Designing an antibody against a C_GCAxxG_C_C family protein

Target, a C_GCAxxG_C_C family protein from an Oscillospiraceae bacterium: MSKRDIAMAFHSQGFNCAQSVFLAFCEDFGVSKDLAATLSLPFGGGMGQMRETCGALTGAFMVLGLANKQNEAPTPQEKALCYEKVRSLAESFQAENSSMLCRELLALAQENNEKKNCHELVGYTAELLEKFLKNN

Starting antibody, with heavy and light chains each numbered sequentially: VH: EVQLVESGGGLVQPGGSLRLSCSASGFTFSLSHMHWVRQVPGKGLVWISFTNPVTDFTAYADSVRGRFIISRDNAKNTLYLEMNNLRGEDTAVYYCARLSFYFSDWGQGTLVTVSS VL: DIQLTQSPDSLAVSLGERATINCKSSQSLYMSSYGGNGLNWYQQRPGQPPRLLIHWASNRASGVPDRFSGSGFGTDFTLTITSLQAEDVAIYYCQQRYTPRLTFGQGTKLEIK

Co-folded model of the target and the binder:
Amino acid sequence: MSKRDIAMAFHSQGFNCAQSVFLAFCEDFGVSKDLAATLSLPFGGGMGQMRETCGALTGAFMVLGLANKQNEAPTPQEKALCYEKVRSLAESFQAENSSMLCRELLALAQENNEKKNCHELVGYTAELLEKFLKNN
Amino acid sequence: EVQLVESGGGLVQPGGSLRLSCSASGFTFSLSHMHWVRQVPGKGLVWISFTNPVTDFTAYADSVRGRFIISRDNAKNTLYLEMNNLRGEDTAVYYCARLSFYFSDWGQGTLVTVSS
Amino acid sequence: DIQLTQSPDSLAVSLGERATINCKSSQSLYMSSYGGNGLNWYQQRPGQPPRLLIHWASNRASGVPDRFSGSGFGTDFTLTITSLQAEDVAIYYCQQRYTPRLTFGQGTKLEIK
């Protein structure tokens, strides 16, 4: 099963967008599903329904944190590399979806049948992240 | 130090093909969105195409869509532009560029001349 | 595609004086995801590739002298060069990144009067 399918299945079970993406990857990095769902819960609804950054994308950023795990305070270089990965993933998301903000993505989906709804964004983001991690 | 070095330009007859290469160093190529931009001598800059670092998602200017193919090889830190069915209006200096919201890096360009 | 129109097409300015170049976009370039306008300014000296001067409409790129500044919001943007120097002779371009299909203004040639 692809990460896309796994994340979309979690979303269908009632997990929010951030939980759904994070849950699809968490055990690959030794994090239990219970802990992953707990940590990611606040990031749904564009962070607590503030409709800011898309929950699917913030869930993906949490996975990037696991992929760049540090046991100590990061050096400036380690921070810079992690932030470069965040910007690269976000730029890819922005290029295809026109926005990273929950409120704008919701509005676009309402106005245009060709734009992804939240469920589709969960699947899209999991697929994007899976390809990103394979190359990085 | 960021370096982008284009190669593969030259003279070609209308209807011909060329493949441009861009060798990259000094940055993490596998994280970078890469572009081709061209400039007719004495004229302005015209965007041609980009590819993202991860997926097959690409985009093309309407003037080249269907004729030009952008690709990349992350293992070799190399960006490519395959140019087919070339026309006189494709005569230009072709730049390889790493373009972000915060910085831009450009090669020196390679000249493509399409003449009958 | 987003059209960018620069004005003037060319200008001549005395050394030490102020040069002002305008860029008008066919649509707003404000990107709320990033909290800024997706508009860059480039300098291209003869025989050289473009050099980034300003990103996000108003942020000076690394190594760019303080005499270069950008301003504007939405559809109307301005590049200002104060205390003009001989090395500032170049063609200046605005460029949008609001969409992945980038576009450039037609360019403004700056000369010493």
């Amino acid at each position: 099963m692809s990460k896309r399918d796994i994340a979309m299945a979690f979303h269908s079970q009632g997990f929010n967008c951030a939980q759904s993406v994070f849950l699809a990857f968490c055990e690959d990095f030794g994090v239990s599903k219970d802990l992953a769902a707990t940590l990611s819960l606040p990031f749904g609804g564009g962070m607590g329904q503030m409709r800011e950054t898309c929950g699917a994308l913030t869930g993906a950023f949490m996975v990037l944190g696991l992929a760049n795990k540090q046991n100590e305070a990061p050096t400036p270089q380690e921070k810079a590399l992690c932030y470069e990965k965040v910007r690269s993933l976000a730029e890819s998301f922005q290029a295809e979806n026109s926005s990273m903000l929950c409120r704008e993505l919701l509005a676009l989906a309402q106005e245009n049948n060709e734009k992804k709804n939240c469920h589709e964004l969960v699947g899209y983001t999991a697929e994007l992240l899976e390809k990103f991690l394979k190359n990085n | 130090e960021v370096q982008l070095v284009e190669s593969g330009g030259g003279l070609v007859q209308p209807g011909g093909s060329l493949r441009l290469s861009c060798s990259a160093s000094g940055f993490t190529f596998s994280l970078s969105h890469m572009h081709w931009v061209r400039q007719v001598p004495g004229k302005g800059l015209v965007w041609i195409s980009f590819t993202n670092p991860v997926t097959d998602f690409t985009a093309y200017a309407d003037s080249v869509r269907g004729r030009f193919i952008i690709s990349r090889d992350n293992a070799k830190n190399t960006l490519y532009l395959e140019m087919n069915n070339l026309r006189g209006e494709d005569t230009a200096v072709y730049y390889c560029a790493r373009l972000s919201f915060y910085f831009s890096d450009w090669g020196q360009g390679t000249l493509v001349t399409v003449s009958s | 595609d987003i059209q960018l129109t620069q004005s003037p097409d060319s200008l001549a300015v005395s050394l030490g004086e102020r040069a002002t170049i305008n860029c008008k976009s066919s649509q707003s370039l404000y990107m709320s995801s990033y909290g800024g306008n997706g508009l860059n300014w480039y300098q291209q000296r003869p025989g050289q590739p473009p050099r980034l001067l300003i990103h996000w409409a108003s942020n000076r790129a690394s190594g760019v002298p303080d005499r270069f500044s950008g301003s504007g919001f939405g559809t109307d943007f301005t590049l200002t060069i104060t205390s003009l120097q001989a090395e500032d002779v170049a063609i200046y371009y605005c460029q949008q990144r609001y969409t992945p299909r980038l576009t450039f203004g037609q360019g403004t040639k700056l000369e010493i009067k």

The structures and effects described here are computed predictions of the binding interface, not measurements.

Trial 1. What happens with lysine in place of light Arg97? Result: The swap is predicted to be neutral. Both side chains form a salt bridge with target Glu91, suggesting that either positive group serves. The starting design remains the template, the best design so far.

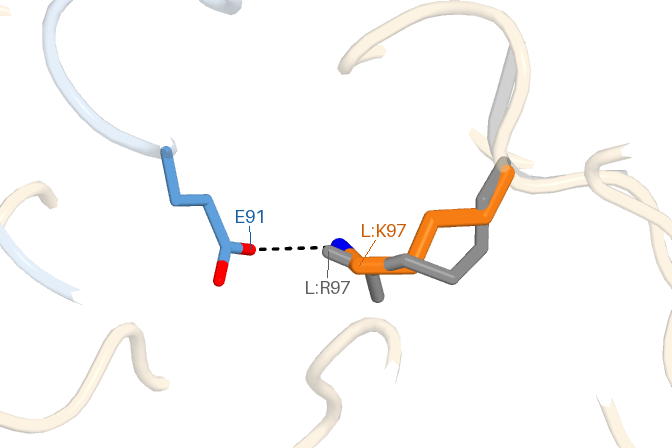
Lysine in place of light Arg97 near target Glu91, with the old side chain gray, the new one orange and target residues blue. The close-ups each come from a single predicted structure, whose polar contacts are dashed; the text follows the consensus of the predictions, so the two can differ.

Trial 2. How does the design fare with phenylalanine in place of heavy Leu31 and leucine in place of heavy His33? Result: It underperforms badly in silico, with no reliable pose. In the template, Leu31 nestles against target Glu84, Lys85, Ser88, Phe132 and Asn136, while His33 hydrogen-bonds to target Ser92. A ring may crowd the first site, and leucine cannot supply that bond, but either swap could be responsible.

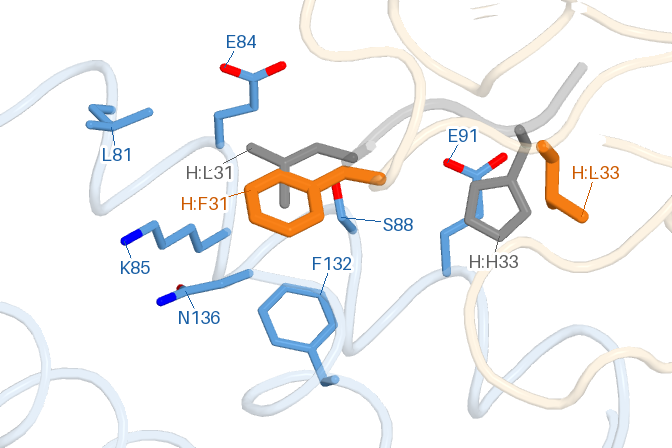
Phenylalanine in place of heavy Leu31 and leucine in place of heavy His33, with target Lys85, Ser88, Glu91 and Phe132.

Trial 3. What about leucine in place of heavy Thr28 and alanine in place of light Ser33? Result: The pair ranks far lower and cannot be placed with confidence. Thr28 only grazes target Glu84, whereas Ser33 hydrogen-bonds to target Gln94, Ser99 and the Met100 backbone. Losing the serine hydroxyl may matter, though its effect is not isolated.

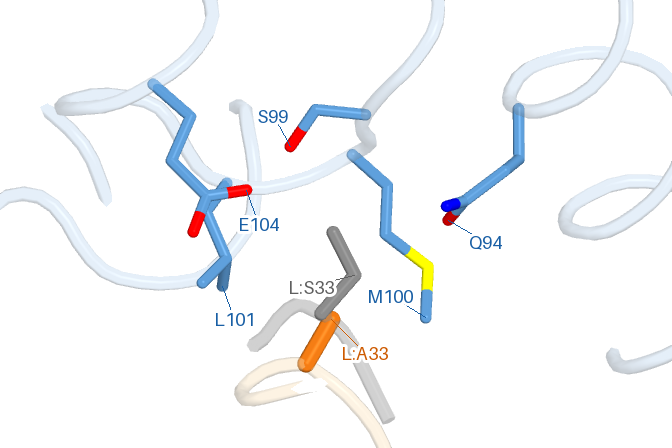
Alanine in place of light Ser33, beside target Gln94, Ser99 and Met100.

Trial 4. What follows from threonine in place of both heavy Val54 and light Ser33? Result: The swaps are predicted to be tolerated, with no clear gain, so the template stays. Thr54, shaped much like valine, still rests on target Lys131 and Phe132. Thr33 touches target Met100 but loses the serine's hydrogen bonds, while heavy Phe57 gains contact with target Ala95. Those bonds therefore seem dispensable in at least this setting.

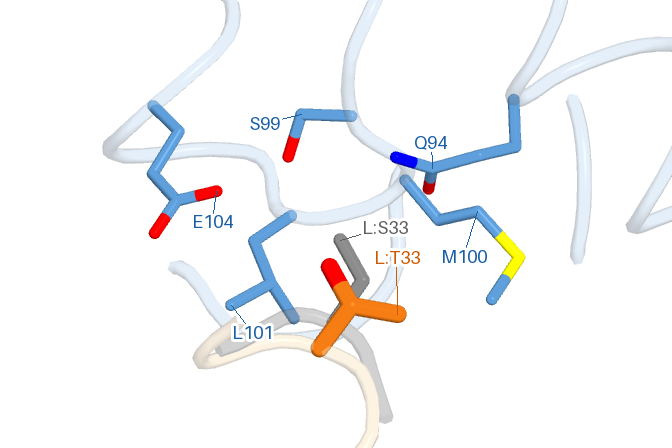
Threonine in place of light Ser33, beside target Gln94, Ser99 and Met100.

Trial 5. What does arginine in place of heavy Phe101 do? Result: It is predicted to be highly damaging, and no dependable pose emerges. Phe101 lies against target Glu91, so a positive charge might look attractive. However, that glutamate already pairs with light Arg97, and the site probably suits a flat, uncharged ring better.

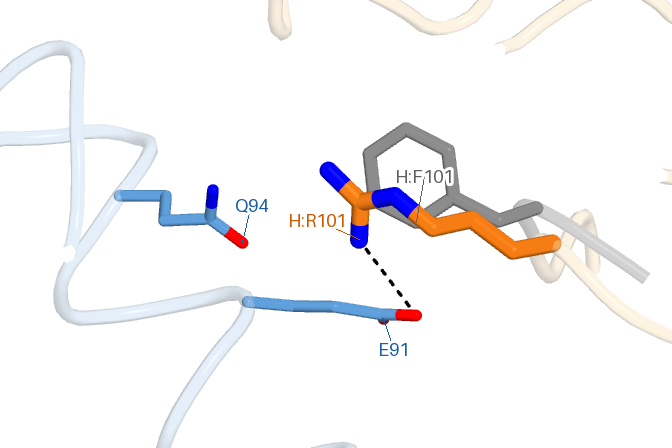
Arginine in place of heavy Phe101, near target Glu91 and Gln94.

Trial 6. How do tyrosine in place of heavy Ser30 and arginine in place of light Ser32 compare? Result: The modelled interaction gets weaker. The serines' hydrogen bonds, to target Asn136 and Glu104 respectively, give way to simple packing, and Arg32 comes close to the like charge of target Arg103. Heavy Leu31 also loses touch with Asn136. A new hydrogen bond from heavy Thr28 to target Glu84 apparently does not compensate.

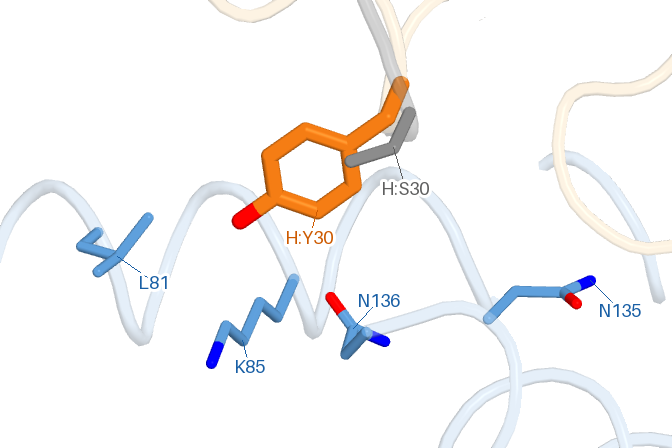
Tyrosine in place of heavy Ser30, near target Lys85, Asn135 and Asn136.

Trial 7. Now consider phenylalanine in place of heavy Tyr102 and arginine in place of light Ser33: what changes? Result: The variant ranks much lower, and its placement is uncertain. Tyr102 leans on target Arg87, and phenylalanine keeps the ring while dropping the hydroxyl. Arginine may be too long for the serine's spot beside target Met100, but the two effects cannot be separated.

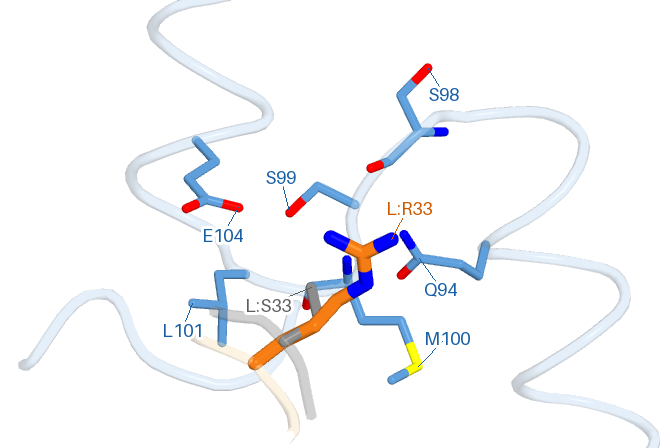
Arginine in place of light Ser33, overlaid on the template's pose near target Gln94, Ser99 and Met100.

Trial 8. What comes of alanine in place of heavy Val54 and aspartate in place of light Ser32? Result: Together they are predicted to be strongly deleterious, leaving no trustworthy pose. Alanine offers less surface to target Lys131 and Phe132, and aspartate puts a negative charge where serine bonded to target Glu104. Lost packing and repulsion are both plausible causes.

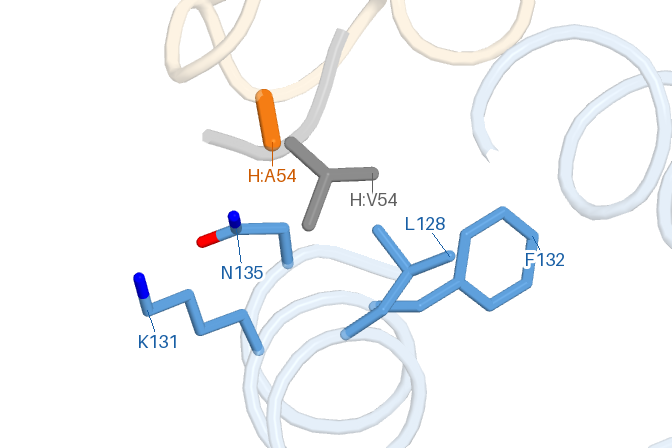
Alanine in place of heavy Val54, facing target Leu128, Lys131, Phe132 and Asn135.

Trial 9. And leucine in place of heavy Val54? Result: This design outperforms the template in silico and replaces it. Leucine keeps valine's contacts with target Lys131 and Phe132 and extends to Asn135. Heavy Asp56 gains a salt bridge with Lys131, and heavy Phe57 meets target Ala95. The longer side chain probably helps seat this heavy-chain loop against the helices.

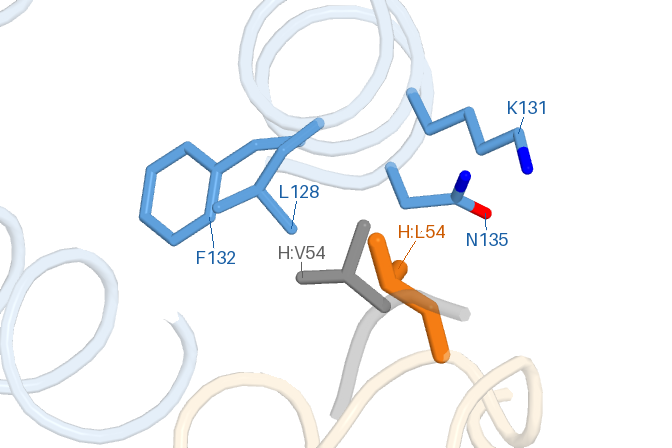
Leucine in place of heavy Val54, facing target Leu128, Lys131, Phe132 and Asn135.

Trial 10. What is the effect of threonine in place of heavy Asn52 and glycine in place of light Ser32? Result: The modelled interaction gets stronger, and both swaps enter the template. Thr52 packs against target Ser92, which asparagine only brushed. Heavy His33 adds a hydrogen bond to the Ser92 backbone, and heavy Phe50 reaches target Ala95. These gains may outweigh the loss of Ser32's bond to target Glu104, Asp56's salt bridge and Phe57's contact with target Glu96, though neither swap can be credited alone.

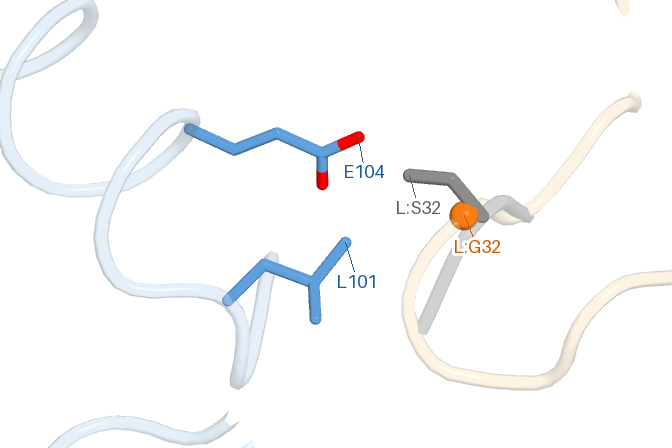
Glycine in place of light Ser32, near target Leu101 and Glu104.

Trial 11. What does glycine in place of heavy Thr55 bring? Result: The design ranks lower. Neither residue makes lasting contact with the target, yet heavy Thr52 loses its packing on target Ser92. Glycine's flexibility may loosen the loop that holds Thr52 in position.

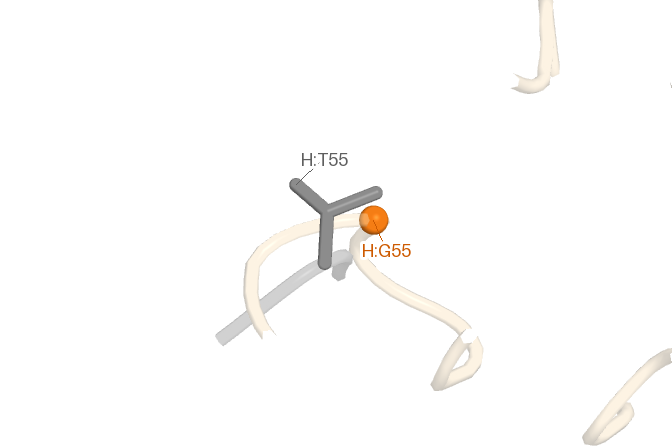
Glycine in place of heavy Thr55, with no target residue close enough to be drawn.

Trial 12. How about serine in place of heavy Leu99? Result: The swap is predicted to be severely damaging, with no convincing pose. Leu99 scarcely reaches target Glu91, so direct contacts do not explain this. Its hydrophobic bulk may support the antibody's own loops.

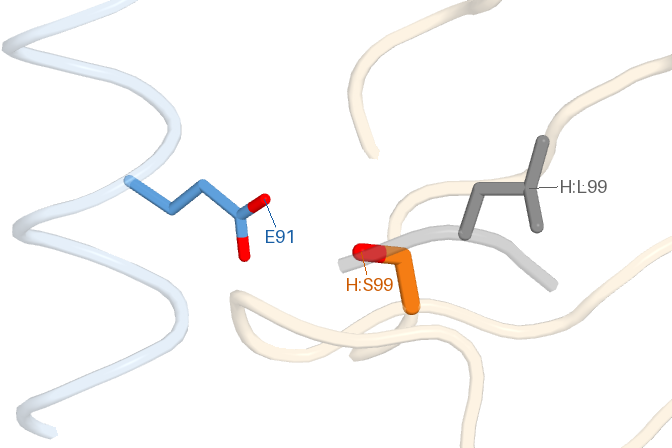
Serine in place of heavy Leu99, near target Glu91.

Trial 13. What happens with methionine in place of heavy Ser30 and leucine in place of light Tyr34? Result: The pair underperforms by a wide margin in silico. Met30 touches target Asn136 without serine's hydrogen bond, and Leu34 keeps tyrosine's contact with target Met100 but not with Gln94. Light Ser33 loses its bonds to target Ser99 and Met100, and light Arg97 its salt bridge. New contacts, including a hydrogen bond from heavy His33 to target Glu91, seem a poor exchange.

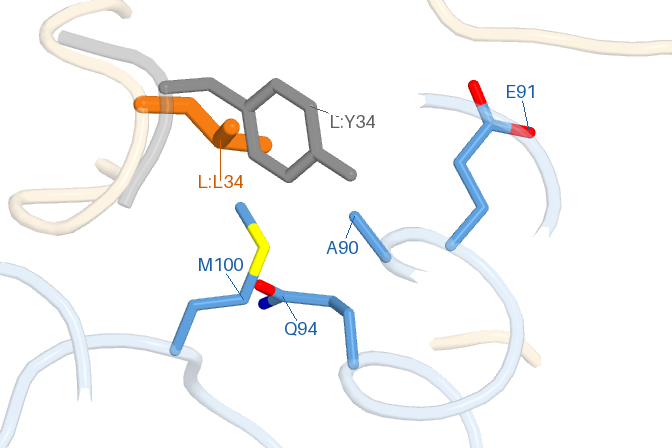
Leucine in place of light Tyr34, near target Glu91, Gln94 and Met100.

Trial 14. What about valine in place of heavy Leu54, together with asparagine in place of heavy Phe103? Result: The combination is predicted to be beneficial and becomes the template. Val54 holds on to target Lys131 and Asn135 but gives up Phe132. Heavy Asp56 now packs against target Leu128, heavy Phe57 regains target Glu96, and heavy Asn74, in the framework, hydrogen-bonds to Asn135. Neither residue at position 103 steadily touches the target, so any effect there is probably indirect. Since leucine alone outranked valine earlier, the preference at position 54 may depend on its surroundings.

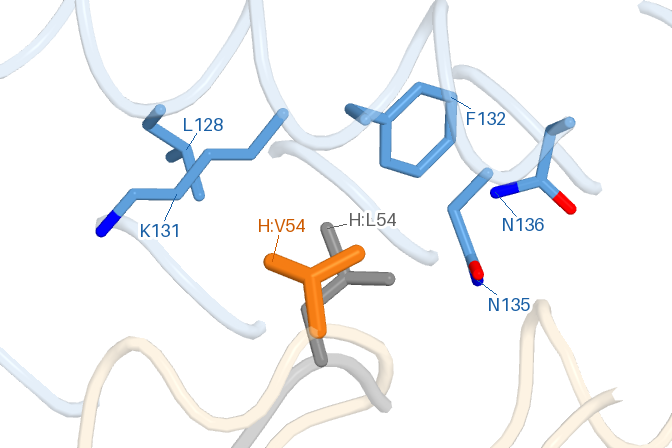
Valine in place of heavy Leu54, facing target Lys131, Phe132 and Asn135.

Trial 15. How does the design respond to tyrosine in place of heavy Val54 and valine in place of light Ser33? Result: The modelled interaction gets much weaker. Tyr54 leaves target Lys131 and Asn135 for Leu128, Phe132 and a hydrogen bond to Ser92, while the recent contacts of heavy Asp56 and Asn74 vanish. Val33 touches target Met100 and Leu101 but makes no hydrogen bonds. Because threonine lost those bonds with little apparent cost, the bulky tyrosine is a suspect, though an unproven one.

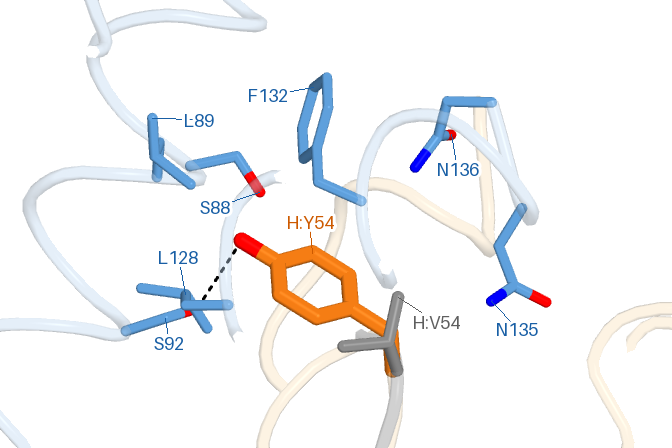
Tyrosine in place of heavy Val54, among target Ser92, Leu128, Phe132 and Asn135.

Trial 16. What results from alanine in place of heavy Phe50 and arginine in place of light Tyr34? Result: The variant ranks far below the template and has no reliable pose. Phe50 covers target Ala95, and Tyr34 lies across target Gln94 and Met100. Both swaps remove an aromatic surface, and either loss could be the cause.

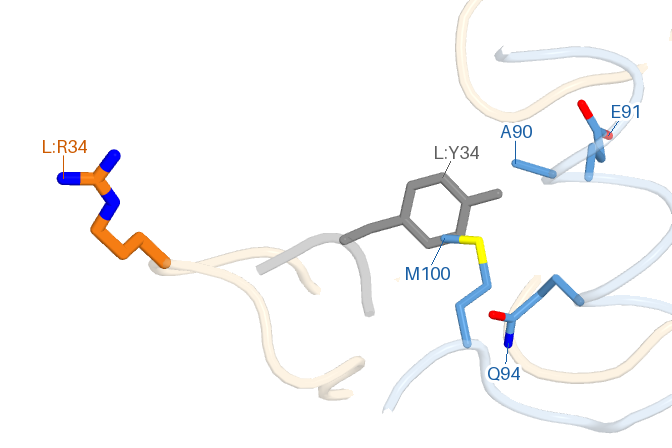
Arginine in place of light Tyr34, overlaid on the template's pose near target Glu91, Gln94 and Met100.

The best design overall comes from trial 14: VH: EVQLVESGGGLVQPGGSLRLSCSASGFTFSLSHMHWVRQVPGKGLVWISFTTPVTDFTAYADSVRGRFIISRDNAKNTLYLEMNNLRGEDTAVYYCARLSFYNSDWGQGTLVTVSS VL: DIQLTQSPDSLAVSLGERATINCKSSQSLYMGSYGGNGLNWYQQRPGQPPRLLIHWASNRASGVPDRFSGSGFGTDFTLTITSLQAEDVAIYYCQQRYTPRLTFGQGTKLEIK

It ranks far above the start, with a confidently predicted interface. It carries heavy Thr52, heavy Asn103 and light Gly32, while heavy position 54 has returned to valine.

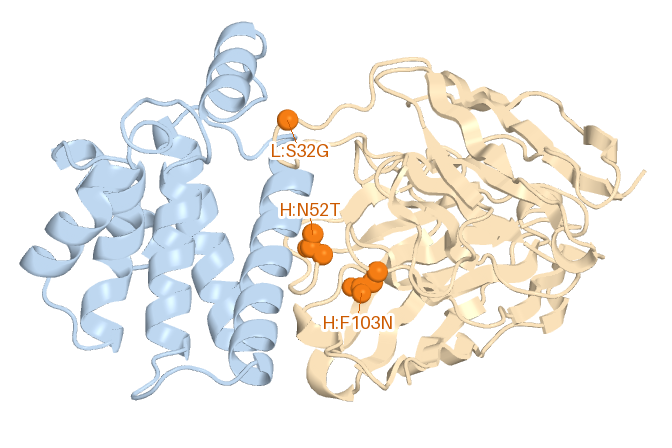
The final complex, with the target pale blue, the antibody pale orange and side chains that differ from the start as orange spheres.

What does this target want from a binder? Along the helix from target Glu84 to Glu96, the predictions favor aromatic packing from heavy Phe50, Phe57, Phe101 and Tyr102, with leucine at heavy 31. They also favor heavy His33 and Thr52 against target Ser92, and arginine or lysine at light 97 opposite target Glu91.

Near target Lys131 to Asn136, they favor a medium-sized side chain such as valine or leucine at heavy 54, and a hydrogen-bonding serine at heavy 30. Around target Gln94 and Met100, they favor serine or threonine at light 33 and tyrosine at light 34, with glycine or serine at light 32.

The clearest swaps to avoid, each predicted to be deleterious alone, are arginine at heavy 101, serine at heavy 99 and glycine at heavy 55. The latter two suggest that residues with little target contact can still support the interface. Charge at light 32, bulk at heavy 30, and alanine or tyrosine at heavy 54 also look unfavorable, though that evidence comes only from paired swaps.